The target, from the RNA polymerase of Candidatus Regiella insecticola: MLQQAETWAAQYAQGVITTAKEEADDKLSNELARLVALKKVNPSIRDEEIITLQNNREQVLAHLNQASYRLDAIRLIVVTH

The starting antibody Fv: VH: QVQLQESGAEVMKPGASVKISCKATGYSITDNAMEWVKQRPGHGLEWIGEIFPAQGESYYNEKFKGKATFTADTSSNTAYMQLSSLTSEDSAVYYCARDGEGFDYWGQGTTLTVSS VL: DIELTQSPATLSVTPGDSVSLSCRASQSIDKFLHWYQQKSHESPRLLIKYATKSESGIPSRFSGSGSGTDFTLSINSVETEDFGMYFCQQDLLRPLTFGGGTKLEIK

This is the structural model for those sequences.
Amino acid sequence: MLQQAETWAAQYAQGVITTAKEEADDKLSNELARLVALKKVNPSIRDEEIITLQNNREQVLAHLNQASYRLDAIRLIVVTH
Amino acid sequence: QVQLQESGAEVMKPGASVKISCKATGYSITDNAMEWVKQRPGHGLEWIGEIFPAQGESYYNEKFKGKATFTADTSSNTAYMQLSSLTSEDSAVYYCARDGEGFDYWGQGTTLTVSS
Amino acid sequence: DIELTQSPATLSVTPGDSVSLSCRASQSIDKFLHWYQQKSHESPRLLIKYATKSESGIPSRFSGSGSGTDFTLSINSVETEDFGMYFCQQDLLRPLTFGGGTKLEIK
Repeated sequence: MLQQAETWAAQYAQGVITTAKEEADDKLSNELARLVALKKVNPSIRDEEIITLQNNREQVLAHLNQASYRLDAIRLIVVTH
Repeated sequence: QVQLQESGAEVMKPGASVKISCKATGYSITDNAMEWVKQRPGHGLEWIGEIFPAQGESYYNEKFKGKATFTADTSSNTAYMQLSSLTSEDSAVYYCARDGEGFDYWGQGTTLTVSS
Repeated sequence: DIELTQSPATLSVTPGDSVSLSCRASQSIDKFLHWYQQKSHESPRLLIKYATKSESGIPSRFSGSGSGTDFTLSINSVETEDFGMYFCQQDLLRPLTFGGGTKLEIK
């Protein structure tokens, strides 16, 4: 009973993290598409704006991946006891 | 019916300059960027740079700064690339291409031979 | 600069075979990758834009997949007219760059 509840909570939290990663990646890809389309007709759109957006995406995904690693470590501890 | 017609093949001596033209029909060159691409046997395709004729602005691959210069004449619907201080490394086929969603139309290519 | 690495360099096949060509980017380019075909003594032709979208007039046997850093051009049932060079190209960041190409040749 208690061990099943802990396992379910870990699986649920991993599902939330996976969904957040997918939603963040989709939103950032849409923003990239808008900037690239603008750049094709307006050369004043600078590559620095695109680089900044990609750096922000990498930081968000890195934070979400770090949360996944912490959940996996908790699962390993629970399973070994 | 978009077409890009490049100027004919050139044979040049080292140290000379050459100007390659790219005449567009079927659209206005002010609607899109014009791209320039170099192809040598065994070296694949290299992007030289692009010009936005409406704004008169150009962007060059660092490798070609000081080598290539882009201009455009909107009244004749023609883009130009000048190559200066020619060496044997400049012997290649040169393409112009329209930038739409990808390079959707290409010129037929201009063969440049630089020979002493 | 964003490097595009194409593999294999040469692909020898018999007409009717199905093949996949790989293009790998040195950093994420999202979907901003295009595929071109170049037959002997011809200009390049745009096949696939934005990784997956076929250009108008391109046979349905050509398809593209991938995003981020790993991209694939697939040719289902190669025809004799398909032999030639294939290039990938990114237009996310300047300088725009091409892959080194894959030569598709008859076995």

The site spans two helical stretches and their connecting loop. Lys39 and Lys40 lie just before the loop's Pro43. Leu32, Val36, Ile50 and Ile51 offer nonpolar surface, while Asp25, Asp47 and Arg57 add charge.

Binder residues carry H: (heavy) or L: (light) and are numbered sequentially along each chain; target residues have no prefix. All structures and outcomes here come from comparing computed predictions, not from measurement. Each variant makes three substitutions in the working design, the best so far, so individual effects can only be inferred.

## Variant 1

H:Phe52 rests against Lys40 and Pro43, H:Tyr59 hydrogen-bonds to Pro43's backbone, and L:Asp30 pairs with Arg57. Do H:Phe52→Asn, H:Tyr59→Phe and L:Asp30→Trp strengthen binding?

No, predicted binding gets far weaker. No reliable pose emerges, though losing a ring, a hydroxyl and a charge plausibly undermines all three contacts.

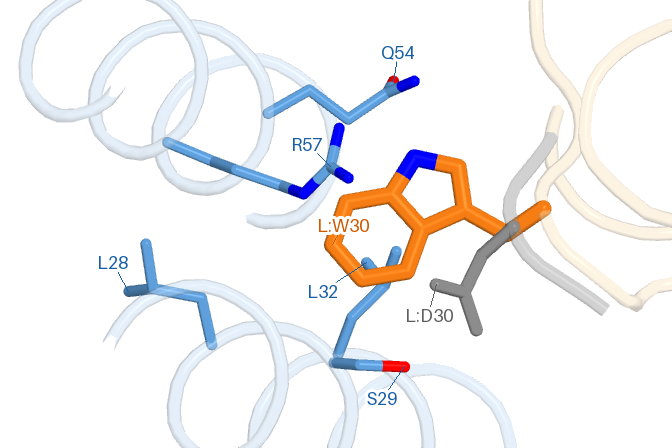
L:Asp30→Trp near Ser29, Leu32 and Arg57, with the old side chain gray, the new orange and target residues blue. Dashes in these pictures mark polar contacts in a single prediction; the text follows the consensus of the predictions, so the two can differ.

## Variant 2

H:Gln55 touches Pro43, L:Gln27 grazes Gln54, and L:Leu92 lies against Leu32 and Ile50. Is the binder worse after H:Gln55→Asn, L:Gln27→Thr and L:Leu92→Gln?

Yes, it is predicted to bind far worse. Its placement is uncertain, but polar glutamine may suit leucine's hydrophobic patch poorly.

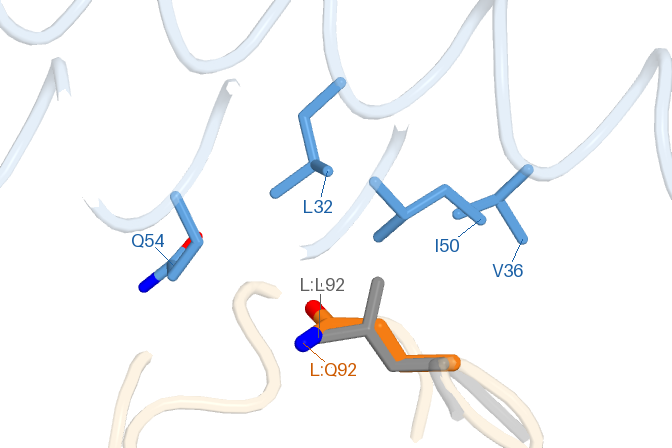
L:Leu92→Gln near Leu32, Val36 and Ile50.

## Variant 3

H:Phe52 meets Lys40 and Pro43; L:Phe32 covers Leu32, Ala33 and Val36; L:Leu93 contacts Asp47, Ile50 and Ile51. Do H:Phe52→Val, L:Phe32→Val and L:Leu93→Tyr bring stronger binding?

No, modelled binding weakens. H:Val52 reaches only Val41, L:Val32 only Val36, and L:Tyr93 only Ile51. Thinner packing probably outweighs contacts gained elsewhere with Lys40.

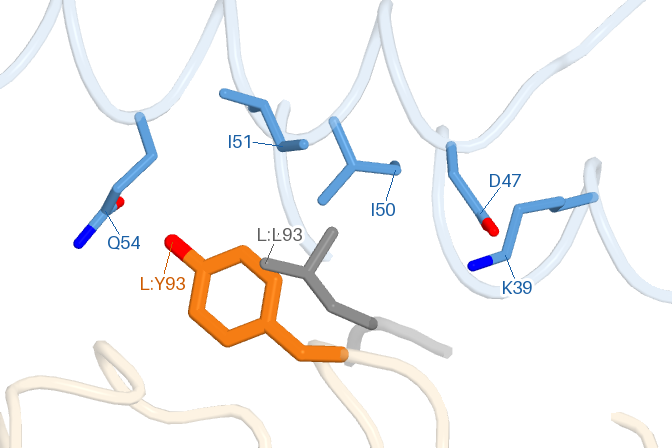
L:Leu93→Tyr near Asp47, Ile50 and Ile51.

## Variant 4

In CDR-H2, H:Phe52 and H:Glu57 touch Pro43; in CDR-L1, L:Ser28's backbone bonds to Gln54. What do H:Phe52→Tyr, H:Glu57→Gln and L:Ser28→Arg do for binding?

They improve it in the prediction, and this becomes the working design. H:Tyr52 hydrogen-bonds to Lys39's backbone and contacts Val41 and Pro43, H:Gln57 stays against Pro43, and L:Arg28 forms a salt bridge with Glu58. Adding polar links while keeping the ring likely helps.

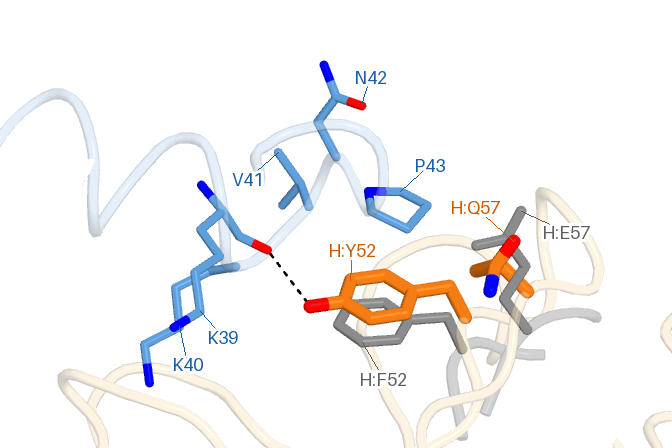
H:Phe52→Tyr and H:Glu57→Gln near Lys39, Val41 and Pro43.

## Variant 5

H:Asp31 brushes Val41, H:Gln55 touches Pro43, and L:Asp91 pairs with Lys40. Do H:Asp31→Leu, H:Gln55→Met and L:Asp91→Trp strengthen binding?

No, computed binding gets much weaker, and no dependable pose is found. Replacing one of Lys40's acidic partners with a bulky ring is a plausible cause.

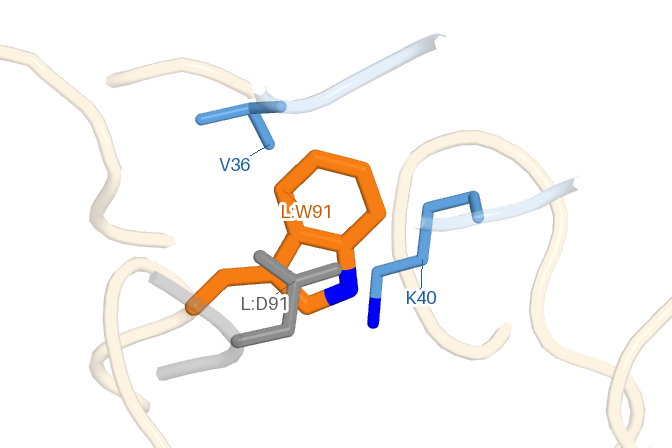
L:Asp91→Trp near Val36 and Lys40.

## Variant 6

H:Ala33 scarcely reaches Lys40; in CDR-L3, L:Asp91 pairs with that lysine and L:Leu96 has no lasting contact. Is the binder worse after H:Ala33→Gln, L:Asp91→Glu and L:Leu96→Tyr?

No, it is predicted to bind better, and all three carry forward. H:Gln33 lies against Lys40, L:Glu91 keeps the salt bridge, and L:Tyr96 hydrogen-bonds to Lys39. Longer polar side chains seem to engage the two lysines more fully.

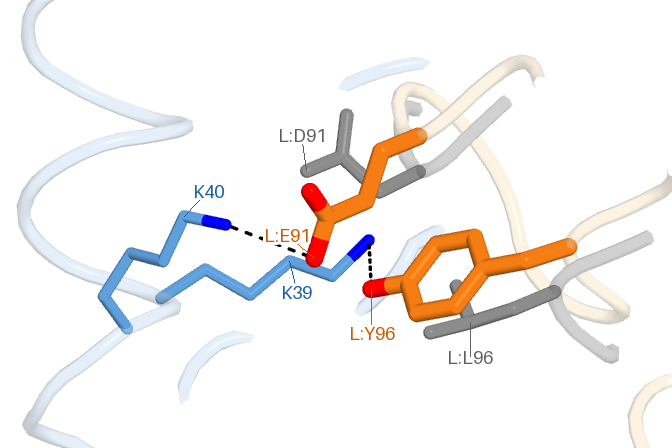
L:Asp91→Glu and L:Leu96→Tyr near Lys39 and Lys40.

## Variant 7

H:Tyr52 and L:Tyr96 both hydrogen-bond to Lys39, while H:Gln55 touches Pro43. Do H:Tyr52→Glu, H:Gln55→Trp and L:Tyr96→Ser bring stronger binding?

No, predicted binding weakens sharply. H:Trp55 gains a bond to Val41's backbone, but H:Glu52 only skims the target and L:Ser96 loses contact. One new bond apparently cannot replace two tyrosines.

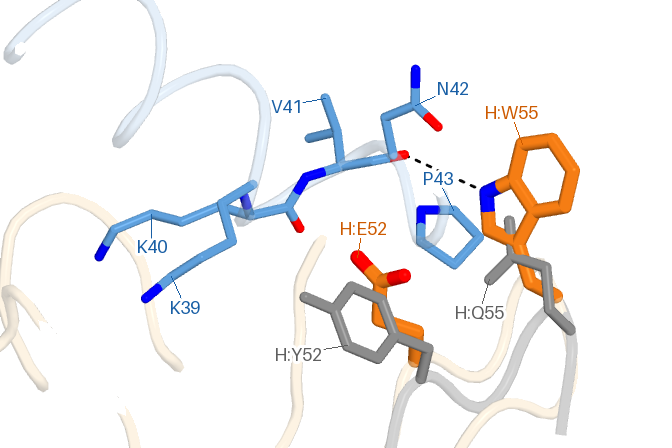
H:Tyr52→Glu and H:Gln55→Trp near Lys39, Val41 and Pro43.

## Variant 8

H:Gln57 touches Pro43, H:Tyr59 bonds to its backbone, and L:Glu91 pairs with Lys40. How do H:Gln57→Met, H:Tyr59→Pro and L:Glu91→Asn affect binding?

They greatly impair it in the model. H:Met57 still meets Pro43, but H:Pro59 disengages and L:Asn91 hardly reaches the lysines. The lost hydrogen bond and salt bridge are likely costs.

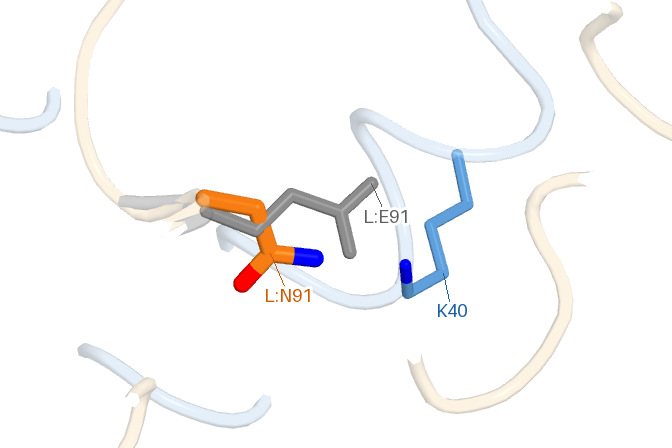
L:Glu91→Asn near Lys40.

## Variant 9

H:Tyr52 bonds to Lys39's backbone, L:Asp30 pairs with Arg57, and L:Leu93 contacts Asp47, Ile50 and Ile51. Do H:Tyr52→Phe, L:Asp30→Asn and L:Leu93→Ser strengthen binding?

No, predicted binding gets far weaker. H:Phe52 packs without the hydrogen bond, L:Asn30 trades the salt bridge for a bond to Ser29, and L:Ser93 loses Ile50. Even near-identical shapes may fail when the polar group changes.

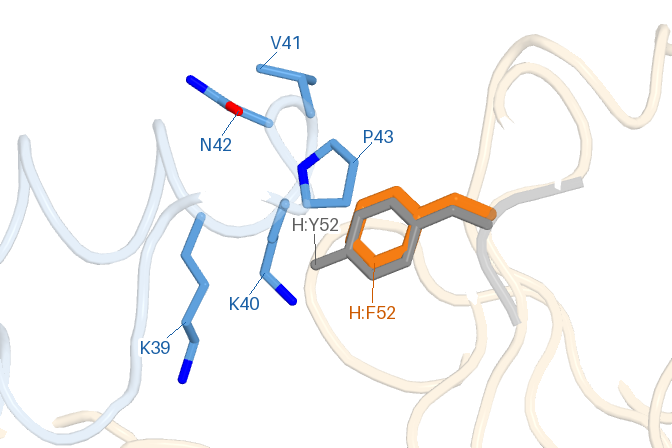
H:Tyr52→Phe near Lys39, Lys40 and Pro43.

## Variant 10

L:Phe32 covers Leu32, Ala33 and Val36; in CDR-L2, L:Tyr50 grazes Lys40 and L:Lys53 makes no stable contact. Is the binder worse after L:Phe32→Asn, L:Tyr50→Arg and L:Lys53→Glu?

No, it is predicted to bind better and becomes the working design. L:Asn32 merely brushes Val36, L:Arg50 brushes Ala33, and L:Glu53 stays clear. H:Gln33 gains a bond to Lys40's backbone, but packing on Leu32 is lost, so the contacts do not readily explain the gain.

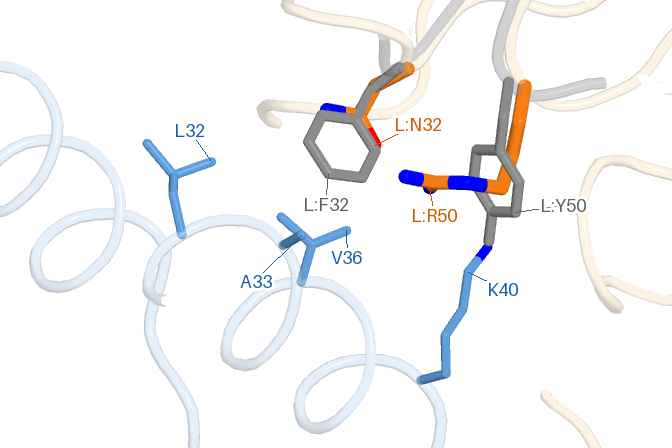
L:Phe32→Asn and L:Tyr50→Arg near Leu32, Ala33, Val36 and Lys40.

## Variant 11

H:Tyr52 and L:Tyr96 bond to Lys39, and H:Gln57 rests on Pro43. Do H:Tyr52→Asp, H:Gln57→Leu and L:Tyr96→Gln bring stronger binding?

No, computed binding weakens greatly. H:Asp52 keeps only Pro43, the other two lose steady contact, and H:Gln33 releases Lys40. A looser hold on both lysines probably explains the drop.

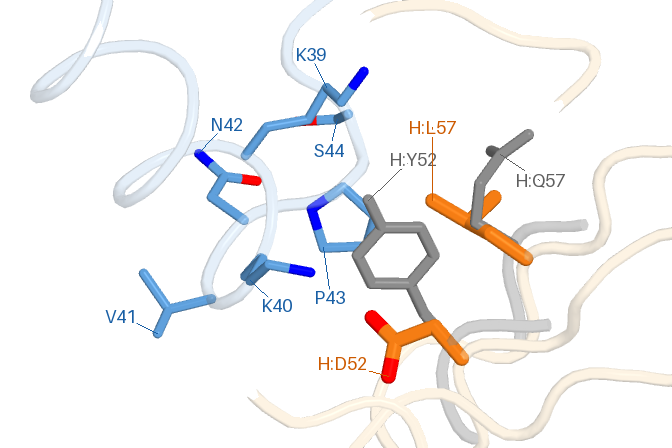
H:Tyr52→Asp and H:Gln57→Leu near Lys39 and Pro43.

## Variant 12

H:Tyr52 bonds to Lys39's backbone, L:Arg28 now pairs with Asp25, and L:Asn32 grazes Val36. What do the reversions H:Tyr52→Phe, L:Arg28→Ser and L:Asn32→Phe do for binding?

They impair it in the prediction. Both phenylalanines pack broadly and L:Ser28 keeps a backbone bond to Gln54, but the Lys39 bond and Asp25 salt bridge vanish. These polar links appear to be worth more than the regained packing.

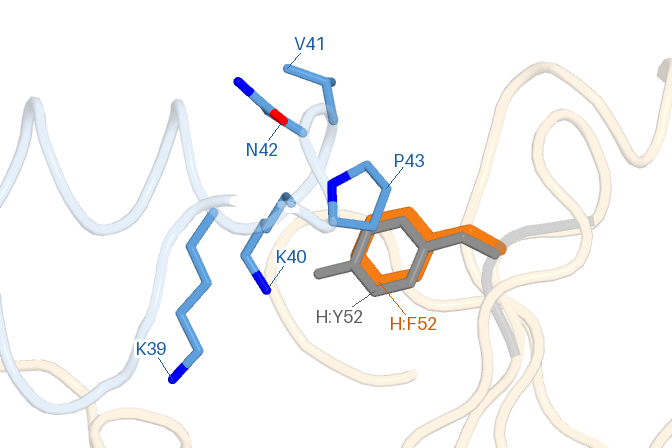
H:Tyr52→Phe near Lys39, Val41, Asn42 and Pro43.

## Variant 13

H:Tyr52 engages Lys39 and Pro43, H:Gly102 in CDR-H3 skims Lys40, and L:Asp30 pairs with Arg57. Do H:Tyr52→Asp, H:Gly102→Ser and L:Asp30→Glu strengthen binding?

No, modelled binding gets much weaker. L:Glu30 keeps the salt bridge and H:Ser102 still skims Lys40, but H:Asp52 hardly reaches Pro43. Losing the tyrosine probably hurts, as may L:Arg28's separation from Asp25.

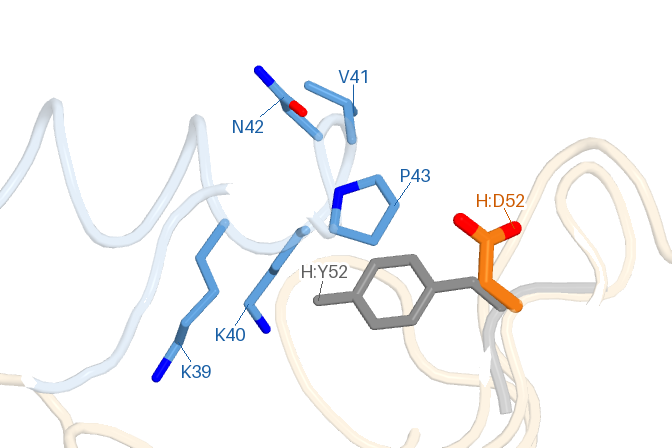
H:Tyr52→Asp near Lys39 and Pro43.

## Variant 14

L:Arg28 pairs with Asp25, L:Asp30 pairs with Arg57, and L:Tyr96 bonds to Lys39. Is the binder worse after L:Arg28→Ser, L:Asp30→Tyr and L:Tyr96→His?

Yes, it is expected to bind far worse. L:Tyr30 lies against Leu32, Gln54 and Arg57, while L:Ser28 and L:His96 make only glancing contact. Packing seems a poor exchange for two salt bridges and the Lys39 bond.

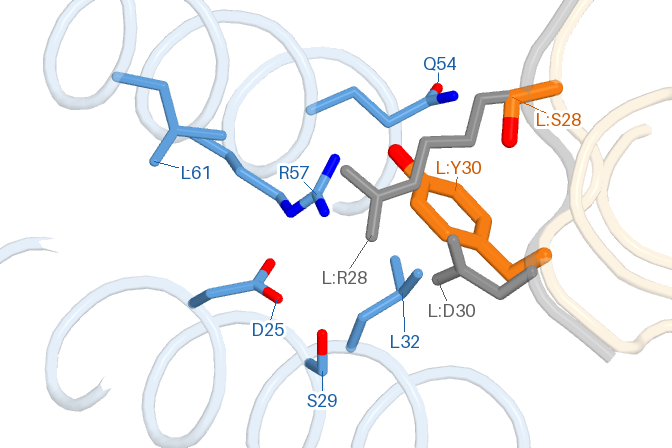
L:Arg28→Ser and L:Asp30→Tyr near Asp25, Leu32, Gln54 and Arg57.

## Variant 15

L:Arg28 pairs with Asp25, L:Leu92 contacts Lys39 and Ile50, and L:Arg94 pairs with Asp47. Do L:Arg28→Tyr, L:Leu92→Ile and L:Arg94→Lys bring stronger binding?

No, predicted binding weakens sharply. L:Ile92 preserves leucine's contacts, and L:Tyr28 and L:Lys94 keep their backbone bonds. Both salt bridges disappear, however, along with L:Asp30's to Arg57, which likely accounts for the loss.

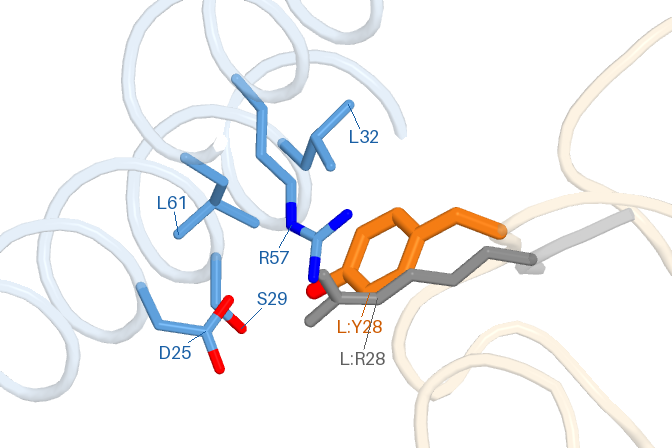
L:Arg28→Tyr near Asp25 and Arg57.

## Variant 16

H:Tyr52 engages Lys39 and Pro43, L:Asn32 grazes Val36, and L:Glu91 pairs with Lys40. How do H:Tyr52→Asn, L:Asn32→Asp and L:Glu91→Val affect binding?

They severely impair it in the model. L:Asp32 settles against Val36, but H:Asn52 retains only Pro43 and L:Val91 cannot pair with Lys40. Each lysine loses a polar partner, the probable cause.

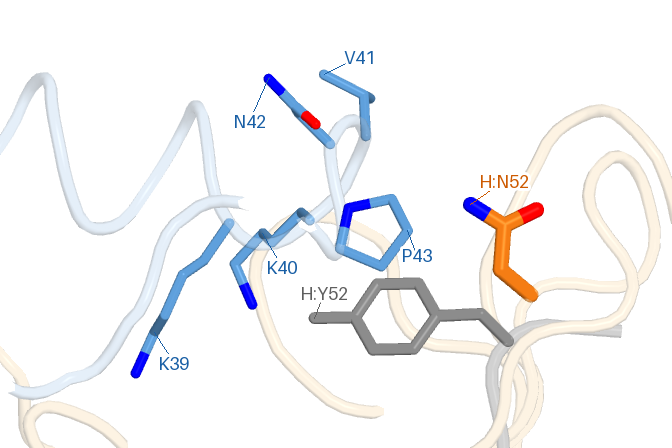
H:Tyr52→Asn near Lys39 and Pro43.

## Variant 17

H:Gly102 skims Lys40, L:Leu93 contacts Asp47, Ile50 and Ile51, and L:Arg94 pairs with Asp47. Do H:Gly102→Asp, L:Leu93→Val and L:Arg94→Asn strengthen binding?

No, predicted binding gets weaker. H:Asp102 gains no salt bridge, L:Val93 misses Ile51, and L:Asn94 keeps only a backbone bond to Asp47. Reduced reach and charge in CDR-L3 may be responsible.

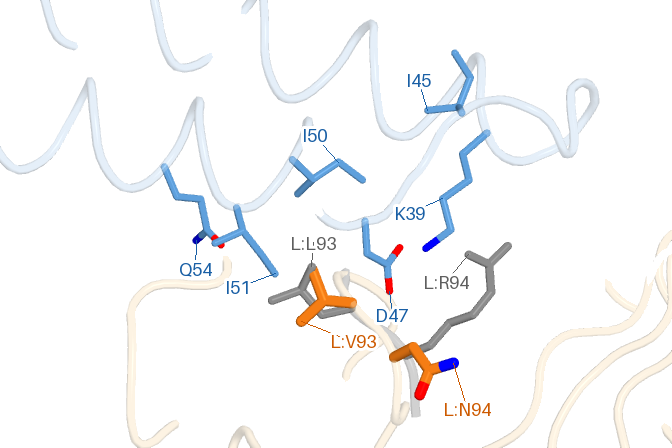
L:Leu93→Val and L:Arg94→Asn near Asp47, Ile50 and Ile51.

## What the target wants

Variant 10 is the best overall, with predicted binding far better than the start. It combines the substitutions of variants 4, 6 and 10.

Its sequence: VH: QVQLQESGAEVMKPGASVKISCKATGYSITDNQMEWVKQRPGHGLEWIGEIYPAQGQSYYNEKFKGKATFTADTSSNTAYMQLSSLTSEDSAVYYCARDGEGFDYWGQGTTLTVSS VL: DIELTQSPATLSVTPGDSVSLSCRASQRIDKNLHWYQQKSHESPRLLIKRATESESGIPSRFSGSGSGTDFTLSINSVETEDFGMYFCQQELLRPYTFGGGTKLEIK

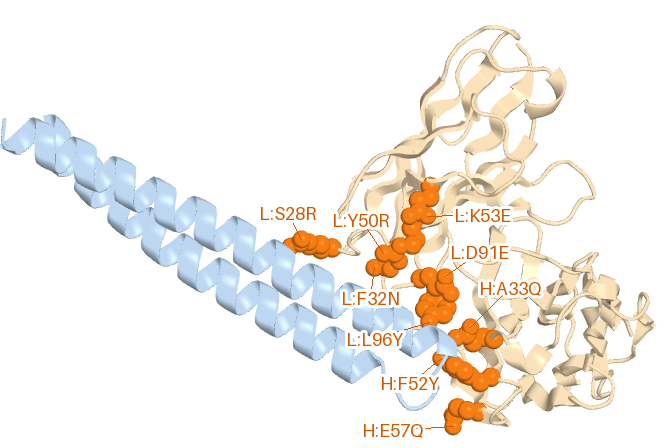
The final complex, with the target pale blue, the binder pale orange and side chains that differ from the start as orange spheres.

The predictions favor surrounding both lysines with polar partners. Lys40 takes two acids, H:Asp99 and L:Glu91, with support from H:Gln33. Lys39 takes hydrogen bonds from two tyrosines, H:Tyr52 and L:Tyr96. At the loop, H:Tyr52, H:Gln55 and H:Gln57 rest against Pro43 while H:Tyr59 bonds to its backbone.

Along the helices, they favor complementary charges: L:Arg28 for Asp25, L:Asp30 for Arg57 and L:Arg94 for Asp47. Nonpolar L:Leu92 and L:Leu93 together cover Ile50 and Ile51, whereas the ring of L:Phe32 appears dispensable.

The predictions argue against replacing H:Tyr52 or L:Tyr96, neutralizing the paired charges, shortening L:Leu93, or trading polar links for hydrophobic bulk. Because substitutions always come in groups, these are recurring patterns rather than isolated effects.